The surface this binder covers is made of exposed β-strands, the loops beside them and one face of a helix. It belongs to a DUF1857-domain-containing protein from Dothideomycetes, and the sequence shown may be one domain of that protein.

The target sequence is: MVTLNLAYTAPINPPSASPVLTSPQLWAGLQRKIRHAQEFVPAIVSCTVLDEQKEDNGSVTVTREVQFKEGYGPKEPVDFHQPDGSTISNIISDGPSGQPSDFSMTYTFQWLHPEIERGSKEEAEALAMRKKTAKMAVEKSIESIRRMVKEGEIA

The starting design, an 83-residue minibinder, is: SNYMVSYIVDVKIDDVSEDEARRIADRTAEKLRKAGVKPGSVGVRYYQKTATSFLIQFFLSEEYRDLAPKFSERYEEAVAEVR

The predicted pose of the binder on its target:
């Protein structure tokens, strides 16, 4: 049984980045996907905001109903019962200066492969594939937010 | 049916540590379970914006539709217990 624990980090605003993404824009990207998920996720048929509240403690709560296409959507509770980041975690770091040029995005993953033996060829192949997957997850997330800013979907 | 429905509660919280955010999420999920939500019908996903700012997502299956709009009480209790 093998568990692959991986993290991938990429700069959000490398020297060639245009537009340069700010912290408010990165967070707005997440907020737009929450409210308009069907515009961003092909598996989602509809997303309806049912309620939005500012709690007494200052937090903001958004309740939404999401309808998924047949065969899609959350299927296994284990993916959602490990809030300690044991499955997927996404972190935006503002870096040492706090300036946009120092921003980075990190995804962390815990992938369970119960059928793979430690030290096997299968482990090495799975590790290579999962490293590629982690890289794509980070880079596609950054690319999507930059596109949304460039196209005016995020101010 | 041809579709699956989920009720998602997205919570944006500031001025908490990572440990506090995780404990708030865990306690909120536990309070929902005590209110009659079956094990495995509450999902939690966690996004860290900064060292002290988080987005926590709670996923409820369709059968618990009535709990999603009343989430706030359980959540506020959990925050008070952690802070």
């Amino acid at each position: 049984m093998v568990t692959l624990n991986l993290a991938y980090t990429a700069p959000i605003n490398p020297p060639s980045a245009s537009p340069v993404l700010t912290s408010p824009q990165l967070w707005a990207g997440l907020q737009r996907k929450i409210r308009h998920a069907q515009e961003f996720v092909p598996a989602i048929v509809s997303c309806t905001v049912l309620d939005e509240q500012k709690e007494d403690n200052g937090s903001v709560t958004v309740t939404r109903e999401v309808q998924f296409k047949e065969g899609y959507g959350p299927k296994e509770p284990v993916d959602f019962h490990q809030p300690d980041g044991s499955t997927i975690s996404n972190i935006i770091s503002d870096g040492p200066s706090g300036q946009p040029s120092d921003f980075s995005m990190t995804y962390t993953f815990q992938w369970l492969h119960p059928e793979i033996e430690r030290g096997s060829k299968e482990e090495a192949e799975a590790l290579a594939m999962r490293k590629k997957t982690a890289k794509m997850a980070v880079e596609k997330s950054i690319e999507s937010i930059r596109r949304m800013v460039k196209e005016g979907e995020i101010a | 049916s041809n579709y699956m429905v989920s009720y998602i509660v997205d919570v944006k919280i500031d001025d908490v540590s990572e440990d506090e955010a995780r404990r708030i999420a865990d306690r909120t999920a536990e309070k929902l379970r005590k209110a009659g939500v079956k094990p495995g019908s509450v999902g939690v996903r966690y996004y860290q914006k900064t060292a002290t700012s988080f987005l926590i997502q709670f996923f409820l299956s369709e059968e618990y539709r009535d709990l999603a709009p009343k989430f706030s009480e359980r959540y506020e209790e959990a925050v008070a217990e952690v802070r």

All structures and binding outcomes here are computed predictions, and none comes from an experiment.

In the starting model, the binder's first strand pairs through backbone hydrogen bonds with the target strand from Val60 to Phe68. Its second and third strands lie near target Asn90 and the helix bearing Trp27 and Ile34, while its second helix meets the target around Glu55 to Ser59. Each mutant is made from the template, meaning the best design so far, and every replacement is in the binder.

What happens on changing tyrosine 46 to glutamate, in the second strand? The mutant is predicted to bind better and becomes the template. Tyr46 only grazes target Ile88, Ser89 and Asn90, and Glu46 is just as loosely placed against Trp27 and Asn90. Nearby, binder Lys49 gains a salt bridge with target Asp94, while binder Tyr47, Gln48 and Leu55 lose some packing. The benefit may therefore be indirect, arising from how this region settles.

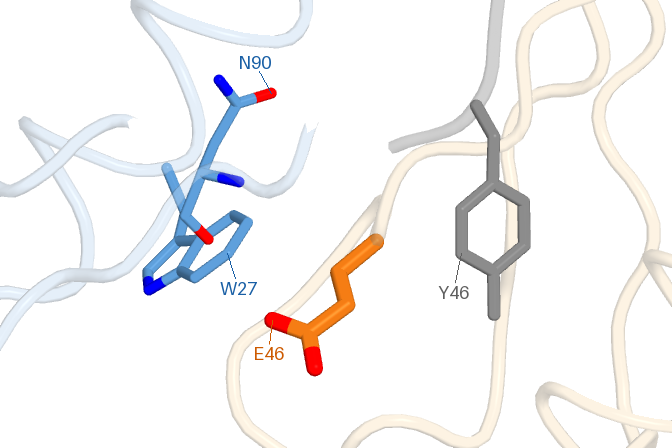
Tyrosine 46 to glutamate, with the old binder laid onto the new pose: the old side chain is gray, the new one orange, and target Trp27 and Asn90 blue. In every panel, a dashed line is a polar contact in that particular model; the text counts only contacts that most of the models share.

How does the design respond to glutamate 62 to isoleucine, in the second helix? Predicted binding is far worse, and the template stays. Glu62 has no lasting contact with the target, yet the mutant cannot be placed reliably. The contacts do not explain this result.

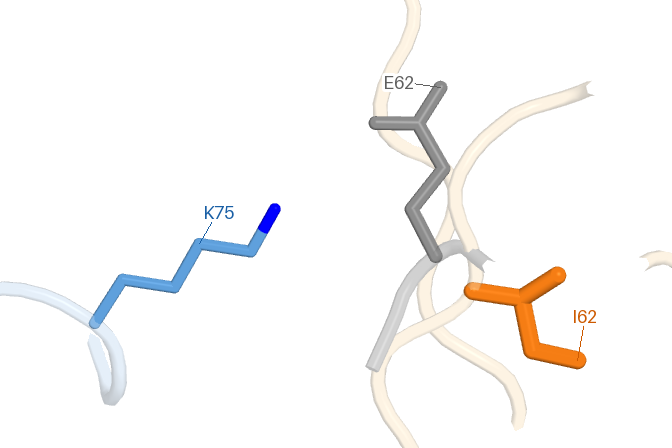
Glutamate 62 to isoleucine, laid onto the template's pose, with target Lys75.

What about aspartate 10 to arginine, in the first strand? This mutant is predicted to bind far worse and is dropped. Asp10 rests against target Ile34, hydrogen-bonds to the backbone of Val62 and forms a salt bridge with Arg64. The mutant has no dependable pose, plausibly because a positive side chain now faces that positive arginine.

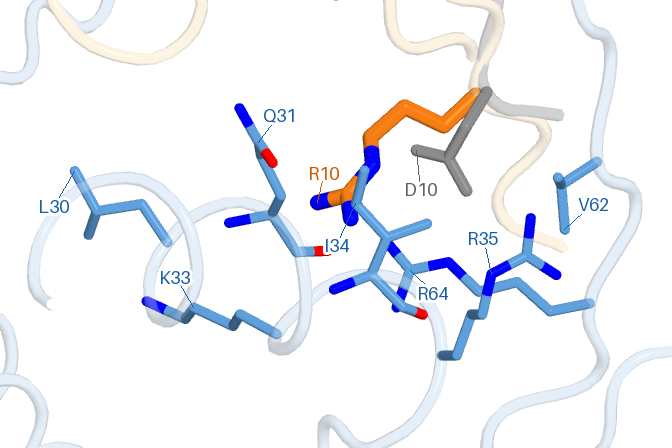
Aspartate 10 to arginine, laid onto the template's pose, with target residues including Ile34, Val62 and Arg64.

What comes of combining valine 9 to alanine, tyrosine 47 to arginine and phenylalanine 71 to tyrosine? The combination is predicted to bind far worse, so none is kept. In the template, Val9 skims target Thr61 to Thr63, Tyr47 lies against Gln31, and Phe71 brushes Thr61. With the mutant's placement uncertain, the loss cannot be assigned to any one replacement.

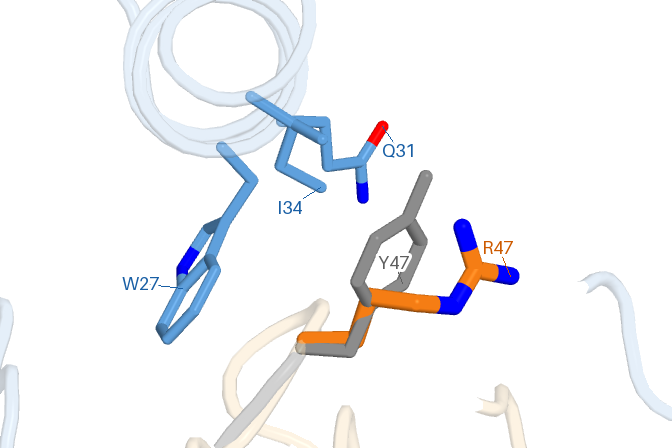
Tyrosine 47 to arginine, laid onto the template's pose, with target Trp27, Gln31 and Ile34.

How does valine 79 to glutamine fare, near the end of the second helix? Modelled binding is worse, and valine stays. Val79 sits against Asn57 in a target loop, whereas the mutant finds no convincing position. A longer, more polar side chain may suit that contact less well than a compact, nonpolar one.

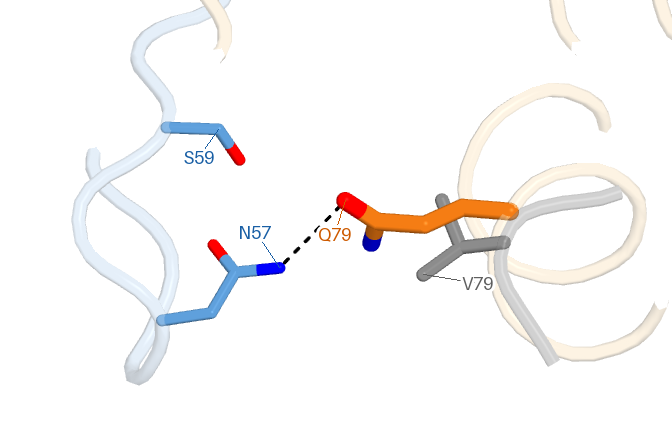
Valine 79 to glutamine, with target Asn57 and Ser59.

What is the joint effect of glutamine 48 to leucine, alanine 68 to asparagine and glutamate 76 to glutamine? The mutant is expected to bind far worse, leaving the template in place. Gln48, in a binder loop, just reaches target Trp27. In the second helix, Ala68 has no steady partner, while Glu76 hydrogen-bonds to the backbone of target Asp56, close to the negative charges of Glu55 and Asp56. Glutamine should ease that repulsion, but no trustworthy pose emerges to show what goes on.

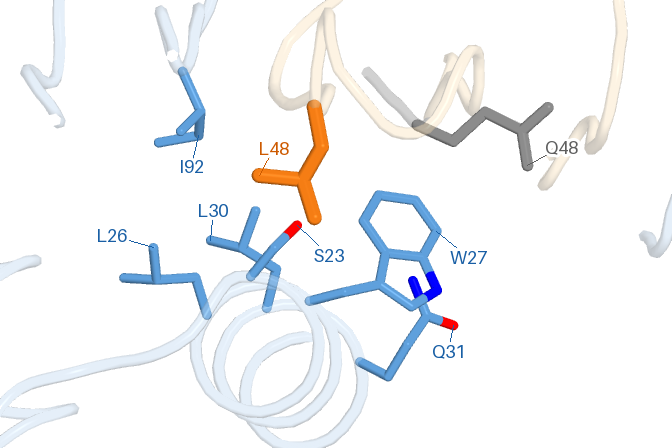
Glutamine 48 to leucine, with target residues including Trp27, Leu30 and Ile92.

What follows from tyrosine 3 to arginine, methionine 4 to arginine and lysine 49 to glutamate? Predicted binding is about the same, and the template is retained. Arg3 meets target Gln67 where Tyr3 met Val45 and Lys69. Arg4 keeps the backbone pairing with target Phe68 and adds hydrogen bonds to the backbone of Pro74 and Lys75. Glu49 gives up the salt bridge with target Asp94 and lies against Trp27. Gains and losses may cancel, or these side chains may matter little.

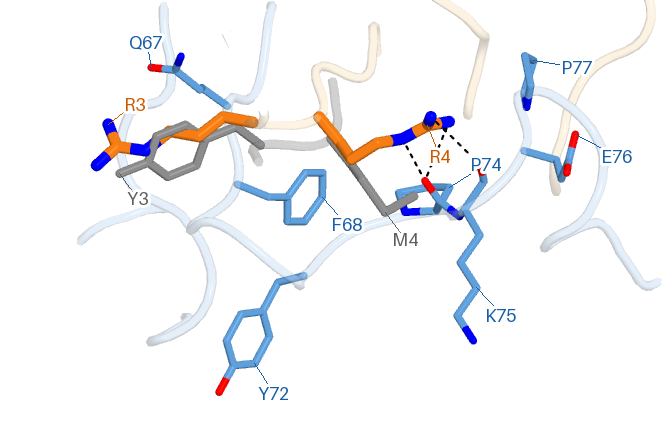
Methionine 4 to arginine and tyrosine 3 to arginine, with target residues including Gln67, Phe68, Pro74 and Lys75.

How do serine 6 to alanine, aspartate 10 to glutamate and glutamine 48 to arginine fare together? Their mutant is predicted to bind far worse and is set aside. Ser6 pairs with the backbone of target Val66 and touches Phe68 and Pro74, while Gln48 grazes Trp27. Glutamate keeps the charge of Asp10, but its extra length could misalign the bridge to target Arg64. That remains a guess, since the pose is unresolved and the replacements come together.

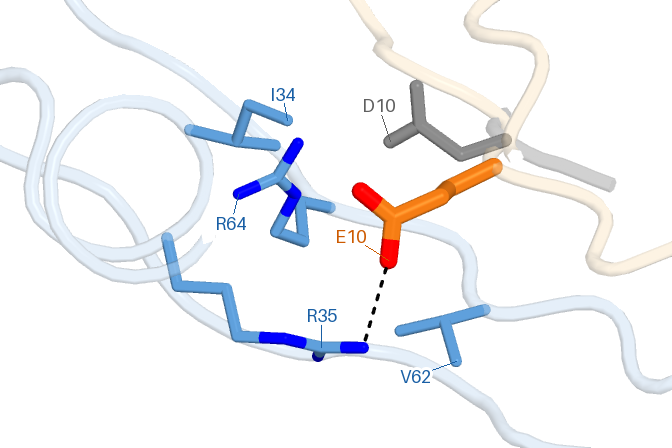
Aspartate 10 to glutamate, with target Ile34, Arg35, Val62 and Arg64.

What does valine 5 to threonine do in the first strand? It leaves predicted binding essentially unchanged and is not carried forward. Both side chains lie against target Glu65, probably because they share a size and branched shape. Elsewhere, binder Tyr47 gains contact with target Ile34, and binder Ser6 leaves target Pro74.

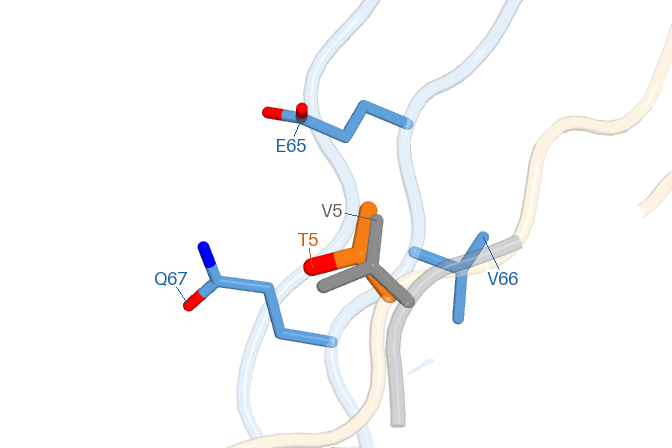
Valine 5 to threonine, with target Glu65, Val66 and Gln67.

Where do tyrosine 3 to phenylalanine, methionine 4 to valine and tyrosine 75 to arginine lead? Computed binding is far worse, so the template stands. Tyr3 touches target Val45 and Lys69, and Met4 pairs with Phe68. Tyr75, on the second helix, leans on target Glu55 and hydrogen-bonds to Ser59. Because positions 3 and 4 tolerate arginine, losing Tyr75 is a reasonable suspect, though it is not tested alone and the mutant has no reliable pose.

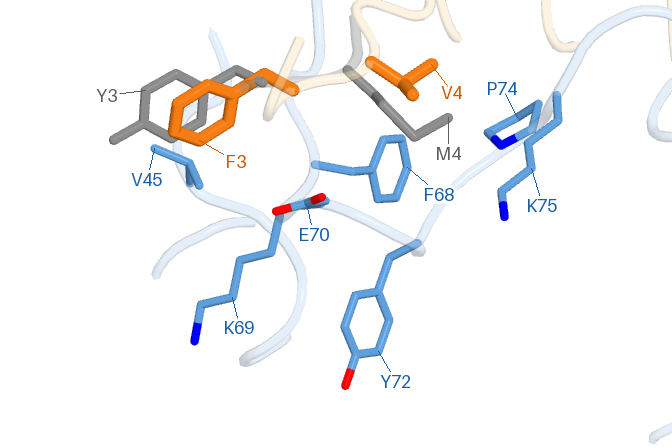
Methionine 4 to valine and tyrosine 3 to phenylalanine, with target residues including Val45, Phe68, Lys69 and Lys75.

What of arginine 45 to glutamate, tyrosine 47 to phenylalanine and leucine 55 to arginine, in the second and third strands? The mutant is predicted to bind far worse and is discarded. Arg45 contacts target Ile88 and sits near the like charge of Lys33, Tyr47 meets Gln31, and Leu55 rests on Ile34. Putting a charge into that last, nonpolar contact could be costly, but the modelled complex is too uncertain to separate the causes.

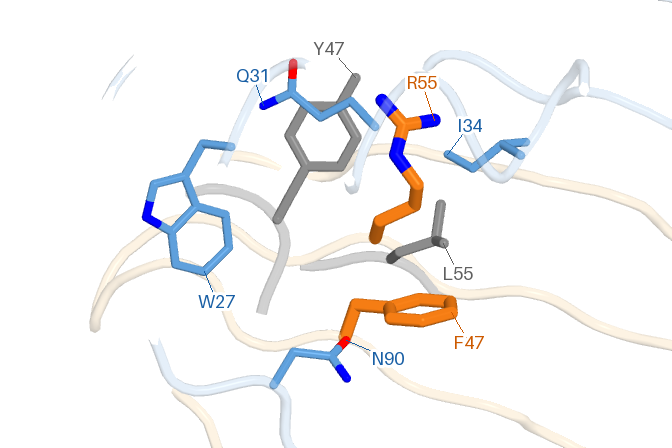
Tyrosine 47 to phenylalanine and leucine 55 to arginine, laid onto the template's pose, with target Trp27, Gln31, Ile34 and Asn90.

How does a mutant with glycine 40 to leucine, alanine 68 to leucine and serine 72 to alanine compare? It is predicted to bind about as well as the template, which stays. Gly40 skims target Asp84, whereas Leu40 reaches Pro74, and Leu68 makes faint contact with Thr63. Ala72 cannot form the hydrogen bonds that Ser72 makes to target Gln53 and Glu55. Those bonds seem either dispensable or offset by the new packing.

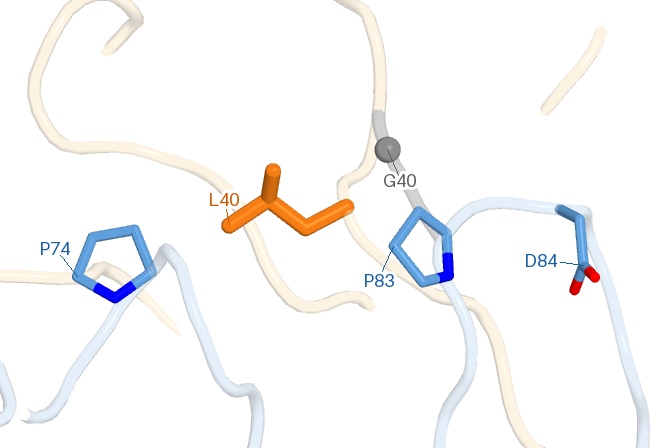
Glycine 40 to leucine, with target Pro74, Pro83 and Asp84.

What results from glutamate 46 to arginine, in the second strand? The design is predicted to bind worse, so Glu46 remains. Unlike the loosely placed glutamate, Arg46 pairs with the backbone of target Ile88 and Asn90 and hydrogen-bonds to Ser89. However, binder Lys49 loses its bridge to target Asp94, and binder Ser6 and Asp10 lose their packing against target Pro74 and Ile34. The local gain apparently costs more elsewhere.

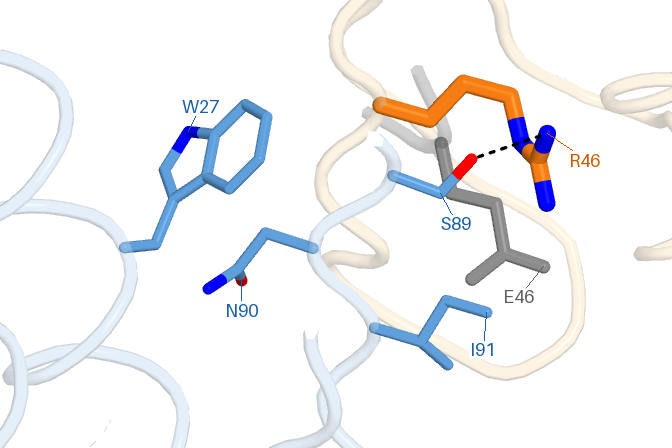
Glutamate 46 to arginine, with target Trp27, Ser89, Asn90 and Ile91.

And phenylalanine 71 to leucine, in the second helix? Predicted binding is worse, and the template is unchanged. Phe71 only brushes target Thr61, and Leu71 has no lasting contact. The binder shifts, separating its Ser6, Lys49 and Ser72 from their respective interactions with target Pro74, Asp94 and Gln53. In this template, the ring may help position the binder more than it grips the target.

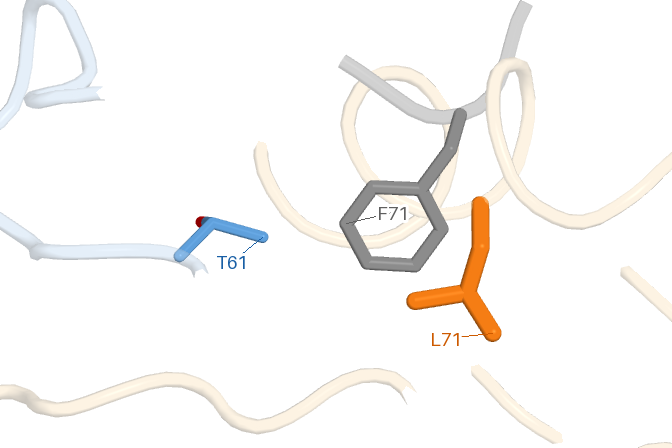
Phenylalanine 71 to leucine, with target Thr61.

What happens with valine 5 to leucine, lysine 12 to phenylalanine and glutamine 48 to lysine? Binding is predicted to hold about level, and none is adopted. Leu5 keeps the contact with target Glu65 and extends to Gln67. Phe12 preserves the backbone bond to target Val60 and adds packing there, while Lys48 loses the light touch on Trp27. The added contacts bring no clear net benefit.

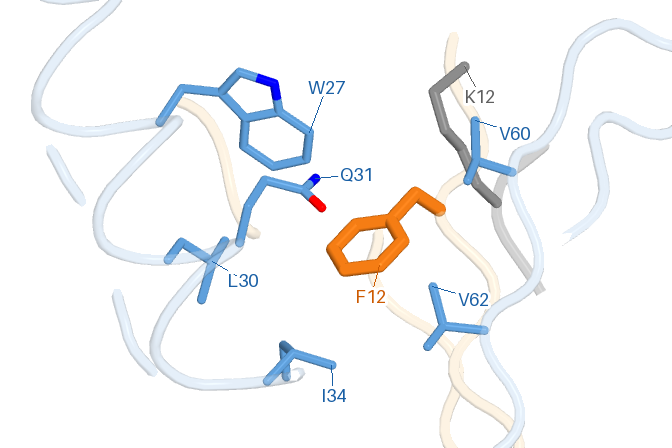
Lysine 12 to phenylalanine, with target residues including Trp27, Ile34 and Val60.

What if lysine 12 to phenylalanine comes with arginine 45 to alanine and tyrosine 47 to asparagine? This mutant is predicted to bind better and becomes the template. Phe12, still paired with target Val60, now lies against Trp27, Gln31 and Ile34 on the target helix. Ala45 removes a positive charge near target Lys33, and Asn47 meets Trp27 where Tyr47 met Gln31. Binder Gln48 gains a hydrogen bond to the backbone of target Ile92, Leu55 moves from target Ile34 to Leu30, and Lys49 loses its salt bridge. The smaller side chains may make room for the new ring, although no replacement can take the credit alone.

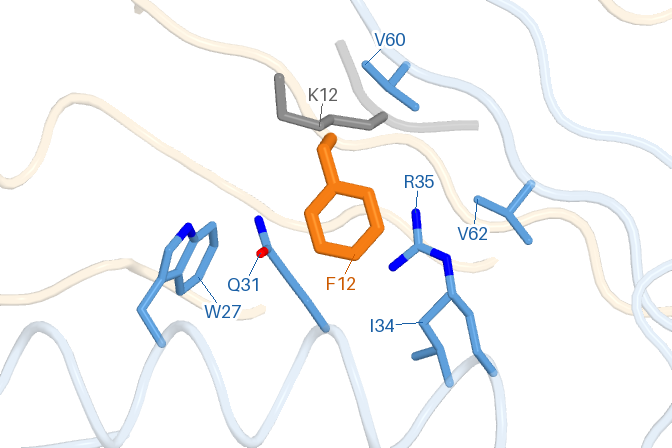
Lysine 12 to phenylalanine, with target residues including Trp27, Gln31, Ile34 and Val60.

How does aspartate 10 to phenylalanine fare in this template? It is predicted to bind far worse, and Asp10 is kept. Phe10 retains the backbone bond to target Val62 and packs against Ile34 and Arg64, but cannot form the salt bridge. Along the first strand, binder Val9 and Phe12 gain packing while Tyr3 and Ile8 lose some. As with arginine here, losing the charge pair is the likely cause.

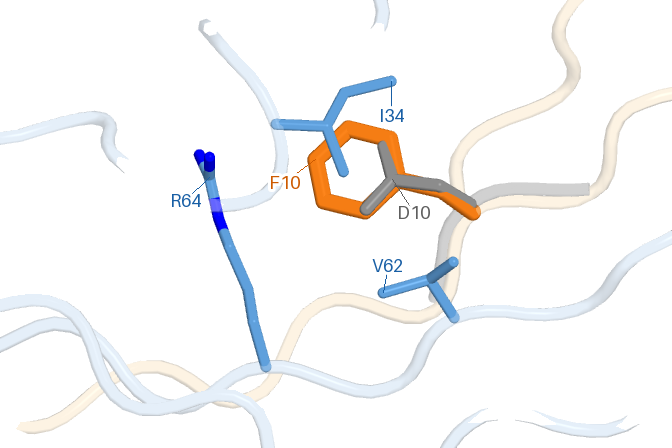
Aspartate 10 to phenylalanine, with target Ile34, Val62 and Arg64.

What comes of glutamine 57 to phenylalanine, phenylalanine 71 to leucine and glutamate 76 to methionine? The mutant is predicted to bind far better and becomes the template. On the third strand, Gln57 grazes target Ile34 and Arg64, whereas Phe57 settles against nonpolar Ile88. Met76 lies along target Glu55 and Asn57, giving up the bond to Asp56 but removing a negative charge from beside an acidic patch. Binder Val42 and Val44 now pair with the backbone of target Ile88, and Arg22 bonds to target Ser89, though Gln48 and Tyr75 lose some contacts. Leu71 loses touch with target Thr61 and is unfavorable alone in an earlier template, so the other replacements probably supply the gain.

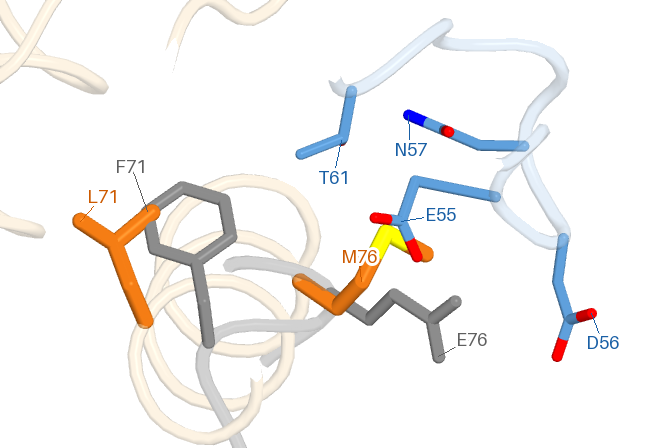
Glutamate 76 to methionine and phenylalanine 71 to leucine, with target Glu55, Asp56, Asn57 and Thr61.

This mutant is the best of the series, with a confidently modelled interface and far better predicted binding than the starting design. It carries Phe12, Ala45, Glu46, Asn47, Phe57, Leu71 and Met76.

Its sequence is: SNYMVSYIVDVFIDDVSEDEARRIADRTAEKLRKAGVKPGSVGVAENQKTATSFLIFFFLSEEYRDLAPKLSERYMEAVAEVR

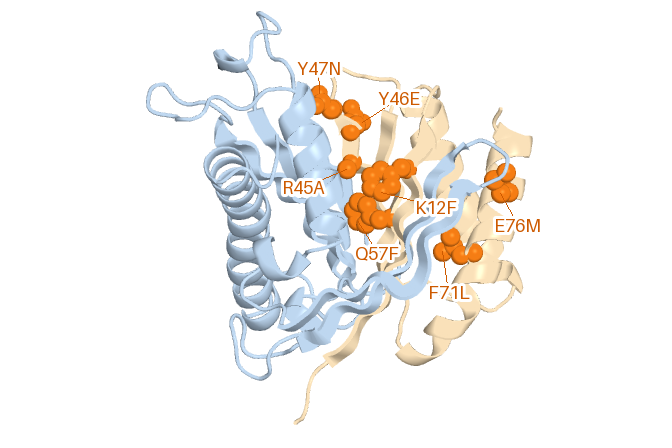
The whole final complex, with the target pale blue, the binder pale orange and the side chains that differ from the start as orange spheres.

The predictions favor a binder that pairs backbones along two target strands: binder positions 4 to 12 with target Val60 to Phe68, and binder positions 42 to 48 with target Ser86 to Ile92. The clearest side-chain preference is aspartate at position 10, facing target Arg64, and glutamate at 46 does better than tyrosine or arginine. Other preferences are supported only in groups: an aromatic ring at 12 against the target helix with small residues at 45 and 47, and phenylalanine at 57 against target Ile88 with an uncharged side chain at 76 beside the acidic patch.

The predictions also favor keeping valine at 79 and, less certainly, nonpolar Leu55 and hydrogen-bonding Tyr75, while binder positions 3 to 5 accept some variety. They argue against a positive or aromatic residue at 10, and against assuming that a residue with no target contact, such as binder Glu62, is free to change. New contacts at one position need weighing against what the rest of the interface gives up.